Side-chain replacements in a minibinder against a response regulator receiver domain

The target was a response regulator receiver domain-containing protein from Chitinophaga niabensis.

Target sequence: MAQTYTSILIVDDDIDDAEMFQDALHFVDASVRCIFSKDGVAALKLLETSPQENLPDLIVLDMNMPRMNGKQCLQKIKASHKLSDIPVIIYSTSQLEEDVKQTHQMGALNFITKPSKFSDLVTIAKEILEGRCAFPS

Starting minibinder sequence: SPSAAERDELARRMGEEFGLSPSEFLERIRRILRRNPRGEEMVDRLSRRFGFSPSARDEFLREARQ

A model of the two together, with the target as the first chain:
Amino acid sequence: MAQTYTSILIVDDDIDDAEMFQDALHFVDASVRCIFSKDGVAALKLLETSPQENLPDLIVLDMNMPRMNGKQCLQKIKASHKLSDIPVIIYSTSQLEEDVKQTHQMGALNFITKPSKFSDLVTIAKEILEGRCAFPS
Amino acid sequence: SPSAAERDELARRMGEEFGLSPSEFLERIRRILRRNPRGEEMVDRLSRRFGFSPSARDEFLREARQ
């Protein structure tokens, strides 16, 4: 089955969470290119300075980050002509319905609550890579 | 031997997490190691998460590379 995403930017200030997500993606498909940024400021700088051909085709974005939180980062991505077409998945410990609704309205592809078990994360990674991870329209 | 038994337990417990037999789990890891030059780092992180010793991890990796 053809992969929907081959180059994924993971934005998370928790190195353990970022490595776990990367491991889950590679457990499903070891060829996926994973890029890491520690916060939204670093992520935007990377994205804004990258040539178009080097941009990731998916961004996985944590909500709770210092300096620039995930909502602020999502807003800036979707306001950028260069970046707005890159789908963004919110990946957060939050289960708040308000956060889900707000990020959906801001153009996020989906909102995923960080699971506690690695096997659940592998299932999520499979759904993402197969293109089955979007809000209902 | 104790390290072989611990290696087998590693494969069993990690395989159970994914609904895989020990041999299916080993084969999945072999594919990852062939495709991903950082695959050993992944196995290291997983084995630590499950509480396995470095010797069990090393024995499992030695088997997976065969």

All complexes described here were modelled, so every binding outcome is a prediction and not a measurement.

The first design changed binder Arg35, in helix 2, to Ile. The starting binder could not be placed reliably on the target, so the arginine had no assignable contacts. Predicted binding was improved, and this design became the parent, the basis for further replacements and comparisons. Ile35 lay against target Ala30 and Ser31. These small loop residues probably suited a compact hydrophobic neighbour better than a long, charged one.

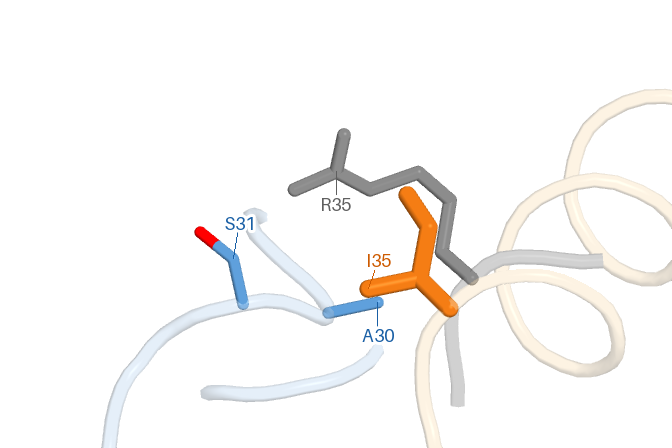
Arg35 to Ile beside target Ala30 and Ser31, with the old side chain in gray, the new one in orange and the target's residues in blue. In every panel, a dashed line is a polar contact in that particular model; the description keeps to bonds found in a majority of the models.

The next design combined Ala4 to Pro in helix 1 with Ile32 to Arg in helix 2. Ala4 had no consistent contact with the target, while Ile32 touched target Phe27 and Ala30. The pair was computed to be strongly unfavorable and was dropped. The binder no longer had a well-defined position. A charge against nonpolar side chains was a plausible cause, although proline could also have disturbed the first helix.

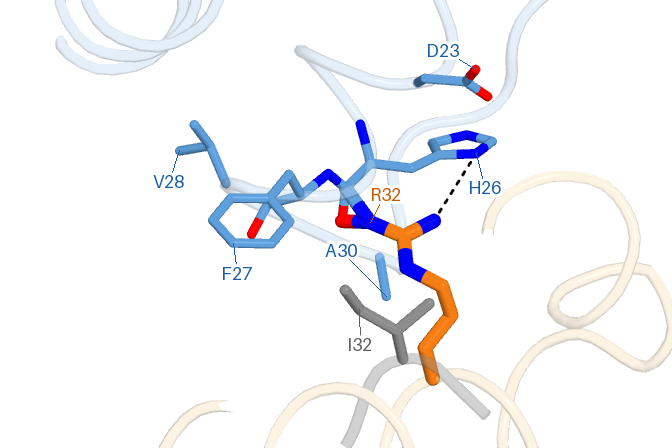
Ile32 to Arg, with target Asp23, His26, Phe27, Val28 and Ala30.

Arg49 to Phe altered a helix 3 residue that rested on target Met20 and formed a salt bridge with target Asp23. Predicted binding was greatly reduced, and Arg49 stayed. The model gave no dependable binding arrangement. Phenylalanine could offer a nonpolar surface to methionine but no positive charge to aspartate, which suggested that the salt bridge mattered.

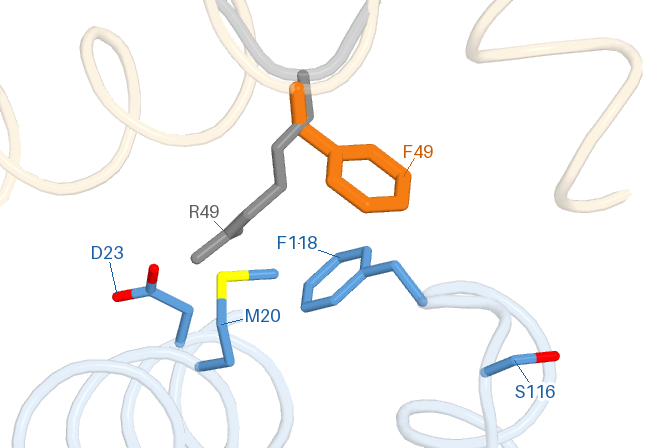
Arg49 to Phe near target Met20, Asp23, Ser116 and Phe118.

Asn36 to Thr was then paired with Arg45 to Lys. Asn36, in a binder loop, made hydrogen bonds to target His26 and the backbone of target Ala30. Arg45, in helix 3, touched target Glu19 and made a salt bridge with target Asp23. This design ranked far worse and was set aside, its placement uncertain. Both replacements looked conservative, yet threonine has less reach than asparagine, and lysine lacks arginine's broad, flat hydrogen-bonding group. Either difference might have been responsible.

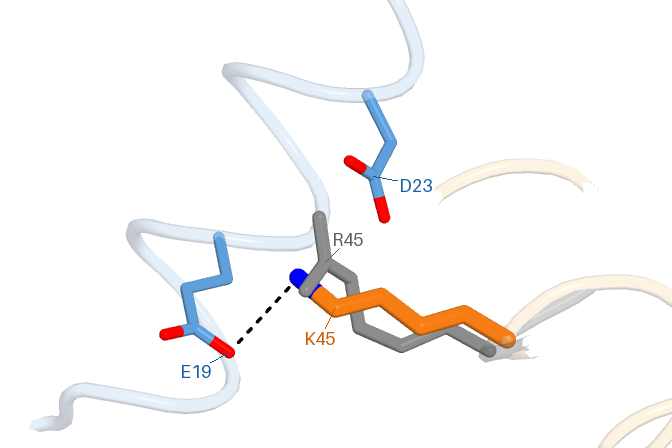
Arg45 to Lys opposite target Glu19 and Asp23.

Another design joined Ile32 to Met with Arg38 to His. Ile32 sat against target Phe27 and Ala30, whereas the loop residue Arg38 only grazed target Gln22. The combination was predicted to be deleterious, and neither replacement was kept. No reliable complex emerged. Flexible methionine may have fitted less well than branched isoleucine, but its effect could not be separated from that of His38.

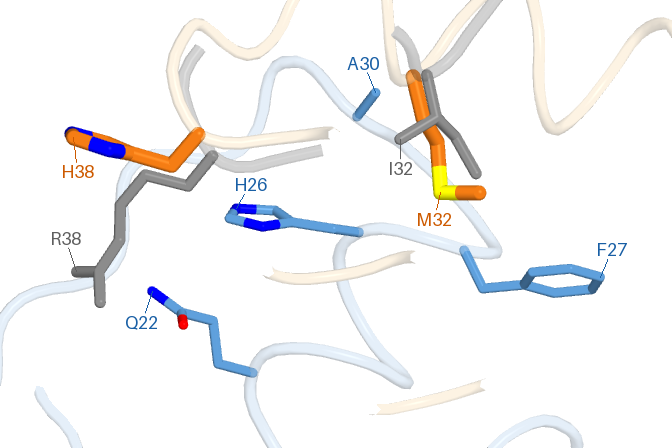
Ile32 to Met and Arg38 to His, with target Gln22, His26, Phe27 and Ala30.

Met42 to Tyr changed a helix 3 side chain that lay across target Asp23, His26 and Phe27. The modelled interface deteriorated sharply, leaving the parent in place. The binder's position became uncertain, perhaps because a large, rigid ring could not fit so close to the target helix.

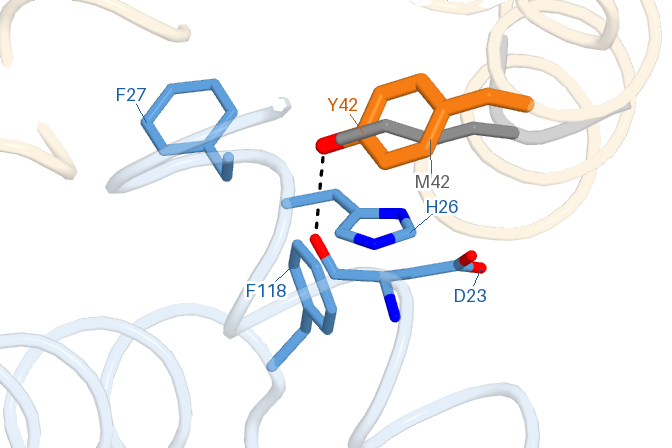
Met42 to Tyr among target Asp23, His26, Phe27 and Phe118.

Phe18 to Leu in helix 1 came together with Phe25 to Leu in helix 2. Phe18 touched target Phe27, Phe118, Ser119 and Val122, and Phe25 also met target Phe27. The design ranked better and became the parent. Leu18 retained its predecessor's partners except Phe118, and Leu25 still reached Phe27. Elsewhere, binder Ile32 lost its contact with target Ala30, and binder Asn36 lost its hydrogen bond to that residue's backbone. These losses did not explain the gain. Smaller hydrophobic side chains may have settled more easily around Phe27, though neither leucine could be credited alone.

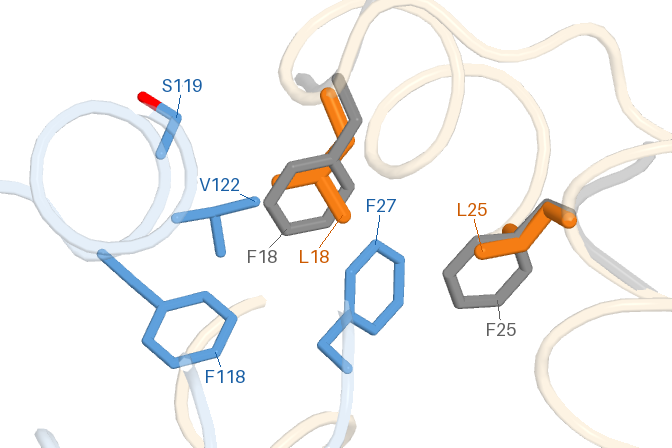
Phe18 to Leu and Phe25 to Leu, with target Phe27, Phe118, Ser119 and Val122.

Met42 to Ile followed, with the methionine still contacting target Asp23, His26 and Phe27. The replacement was predicted to be beneficial and was carried forward. Ile42 touched only His26, while binder Asn36 regained its hydrogen bond to the backbone of target Ala30. Together with the tyrosine result, this suggested that a compact side chain here let the neighbouring loop seat properly.

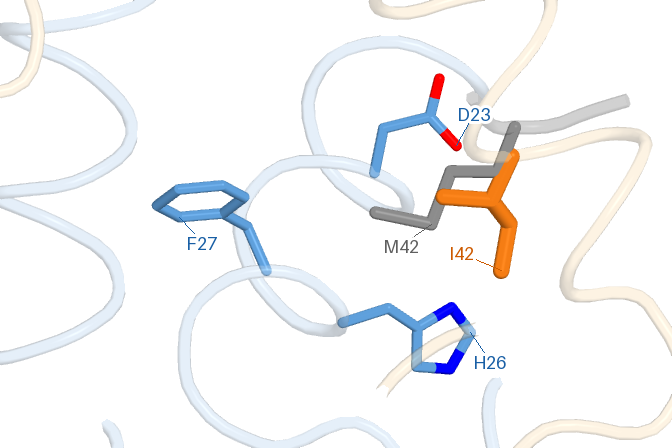
Met42 to Ile beside target Asp23, His26 and Phe27.

The next design introduced Ile35 to Trp and Ile42 to Asp. Ile35 covered target Ala30 and Ser31, and Ile42 leaned on target His26. Predicted binding was much reduced, so both isoleucines remained. The complex was too uncertain to assign contacts. Tryptophan may have crowded the target loop, or aspartate may have been repelled by nearby target Asp23.

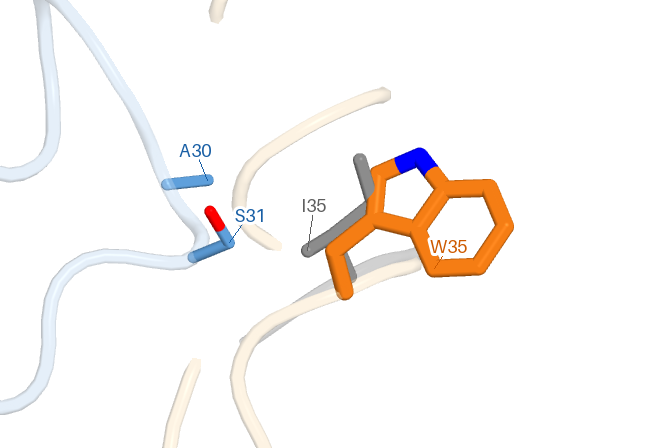
Ile35 to Trp next to target Ala30 and Ser31.

Glu17 to Asp was combined with Arg28 to Glu. Glu17, in helix 1, touched target Ser119. Arg28, in helix 2, lay against target Phe27 and donated a hydrogen bond to its backbone. The design ranked far worse and was discarded. It had no trustworthy placement. Glutamate cannot ordinarily donate a hydrogen bond to a backbone carbonyl, which offered one explanation, but shortening residue 17 might also have contributed.

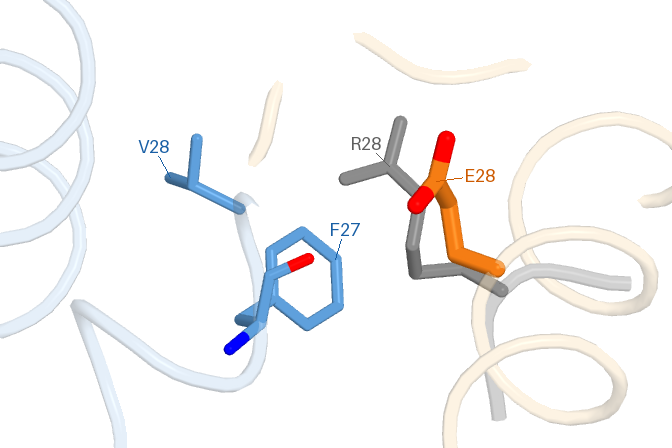
Arg28 to Glu near target Phe27 and Val28.

Glu17 to Ala changed the residue beside target Ser119 on its own. This was computed to be highly unfavorable, and Glu17 was retained. Ala17 touched target Ser119 and Val122, and binder Leu46 gained a contact with target Asp23. However, binder Leu18 lost target Ser119, and binder Leu20 lost target Phe27. The binder appeared to have shifted, so new contacts may have come at the expense of more useful ones.

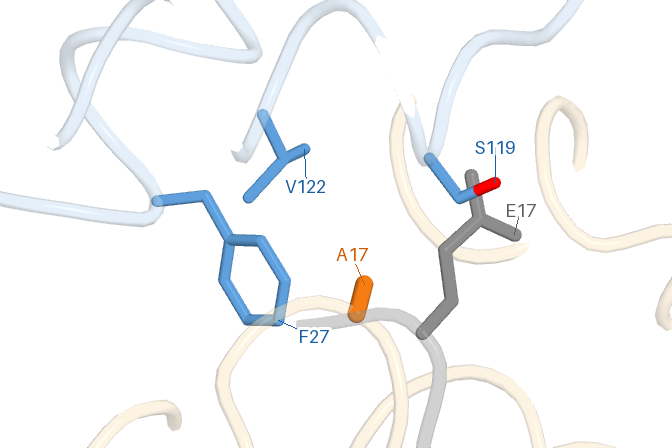
Glu17 to Ala with target Phe27, Ser119 and Val122, the old binder superimposed on the new pose.

Phe50 to Tyr added a hydroxyl to a helix 3 ring that rested on target Phe118. The modelled interface improved, making this the new parent. Tyr50 kept the aromatic contact, while binder Arg49 no longer touched target Met20. No new hydrogen bond to the target appeared, and the contacts left the improvement unexplained.

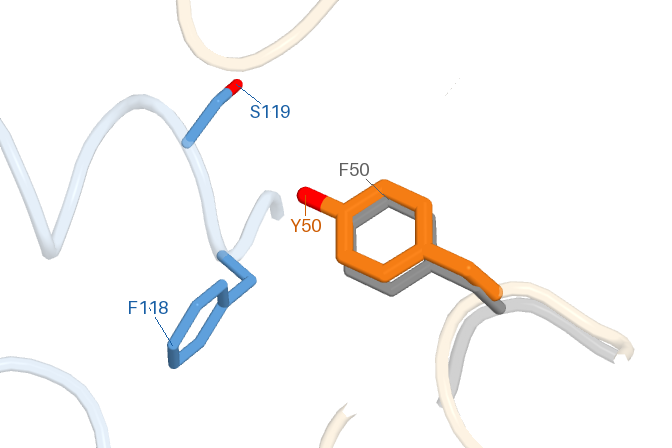
Phe50 to Tyr alongside target Phe118 and Ser119.

Leu20 to Ala shortened a binder loop residue that reached target Phe27. Predicted binding was markedly reduced, and the leucine stayed. Ala20 made no persistent contact with the target. Binder Ile32 picked up target His26, but binder Tyr50 lost target Phe118. A methyl group was probably too short to enclose Phe27, and the disturbance seemed to spread across the interface.

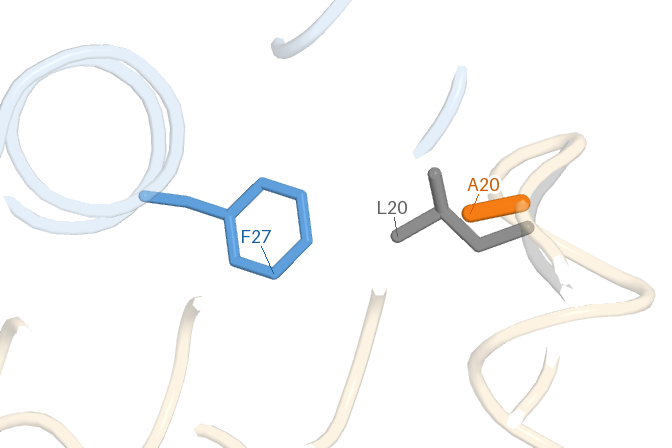
Leu20 to Ala facing target Phe27.

Ile32 to Thr altered a side chain that, in this parent, touched both target Phe27 and Ala30. The replacement was predicted to be strongly deleterious and was not adopted. The binder could not be positioned with confidence. Threonine kept the branching but was smaller and more polar. With the earlier arginine and methionine designs, this suggested a need for both isoleucine's shape and its hydrophobicity.

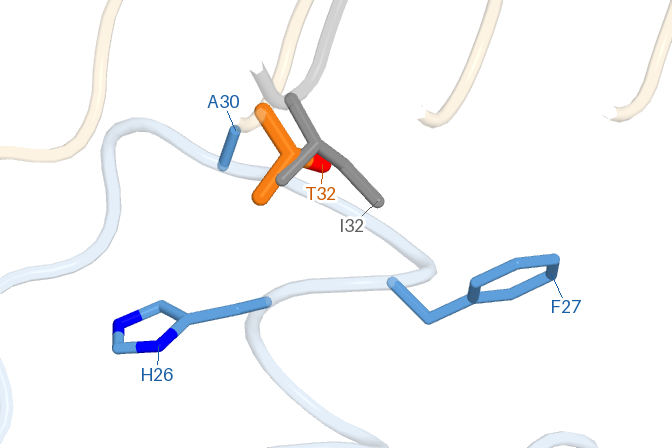
Ile32 to Thr near target His26, Phe27 and Ala30.

Ile35 to Val trimmed the side chain lying on target Ala30 and Ser31. Predicted binding was essentially unchanged, and the parent kept Ile35. Val35 reached the same target residues, so a small branched hydrophobic group appeared to be enough here.

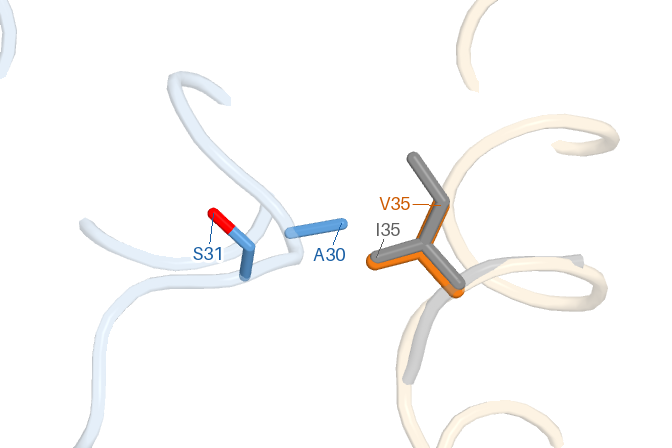
Ile35 to Val beside target Ala30 and Ser31.

Leu25 to His changed another helix 2 contact with target Phe27. The design ranked much worse and was not pursued. Its binding arrangement was unresolved. Since both phenylalanine and leucine had been accommodated here, histidine's polarity was a likelier problem than its ring.

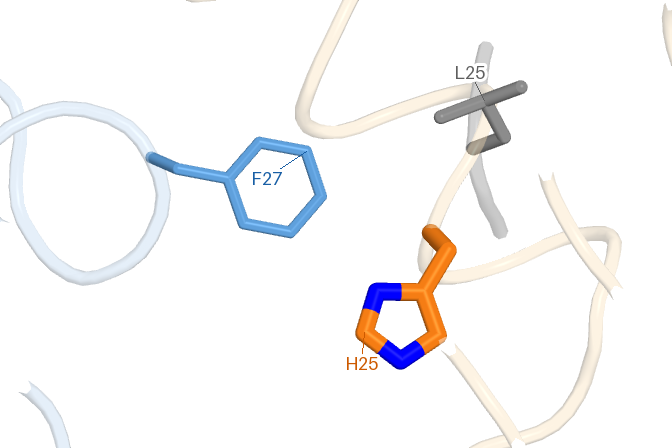
Leu25 to His opposite target Phe27.

Glu17 to Lys reversed the charge of a residue that now only brushed target Ser119. The modelled interface deteriorated greatly, and the replacement was dropped. No dependable placement was found. Repulsion from nearby target Lys117 was possible, although that would not account for the result with uncharged alanine.

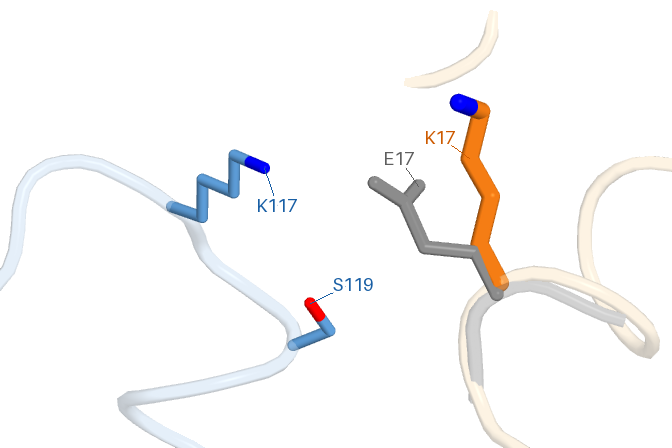
Glu17 to Lys near target Lys117 and Ser119.

Glu17 to Pro replaced the same glutamate, with its marginal contact to target Ser119. This was computed to be very unfavorable, and the parent stood. Pro17 rested on Ser119, binder Ile32 gained target His26, and binder Arg49 regained target Met20, but binder Leu18 lost the contact with target Phe118 that it had in this parent. Proline may have distorted helix 1. More generally, every design lacking Glu17 fared poorly, hinting at a role for its charge or in the binder's fold that direct contacts did not reveal.

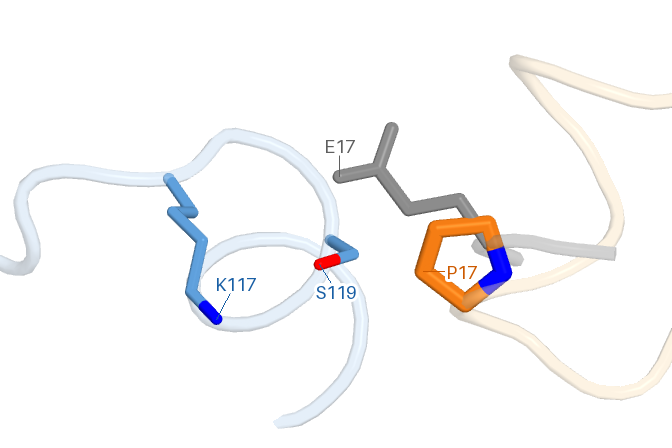
Glu17 to Pro with target Lys117 and Ser119.

The best design overall was the one that introduced Tyr50, and it also carried Leu18, Leu25, Ile35 and Ile42. It ranked far better than the start and had a confidently predicted interface.

Final minibinder sequence: SPSAAERDELARRMGEELGLSPSELLERIRRILRINPRGEEIVDRLSRRYGFSPSARDEFLREARQ

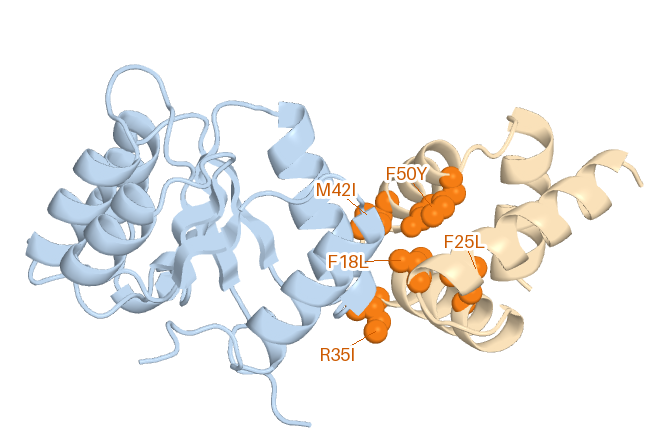
The whole final complex, with the target in pale blue, the binder in pale orange and the side chains that differ from the start as orange spheres.

Taken together, the predictions favored a hydrophobic enclosure for target Phe27, supplied by binder Leu18, Leu20, Leu25, Ile32 and Leu46, with Arg28 lying against it and bonding to its backbone. Leu18 extended this surface to target Phe118, Ser119 and Val122, and Leu46 and aromatic Tyr50 also met Phe118. Compact branched side chains were preferred alongside: Ile or Val at binder position 35 for target Ala30 and Ser31, and Ile at position 42 for target His26.

On the polar side, the models favored binder Arg45 for target Glu19 and Asp23, Arg49 for Asp23, and Asn36 for the backbone of Ala30, although Arg28, Asn36 and Arg45 were only ever replaced in paired designs. The predictions argued against shortening Leu20, placing polar residues at positions 25 or 32, putting a bulky ring at 42, removing the charge at 49, or replacing Glu17, however slight its contact with the target looked.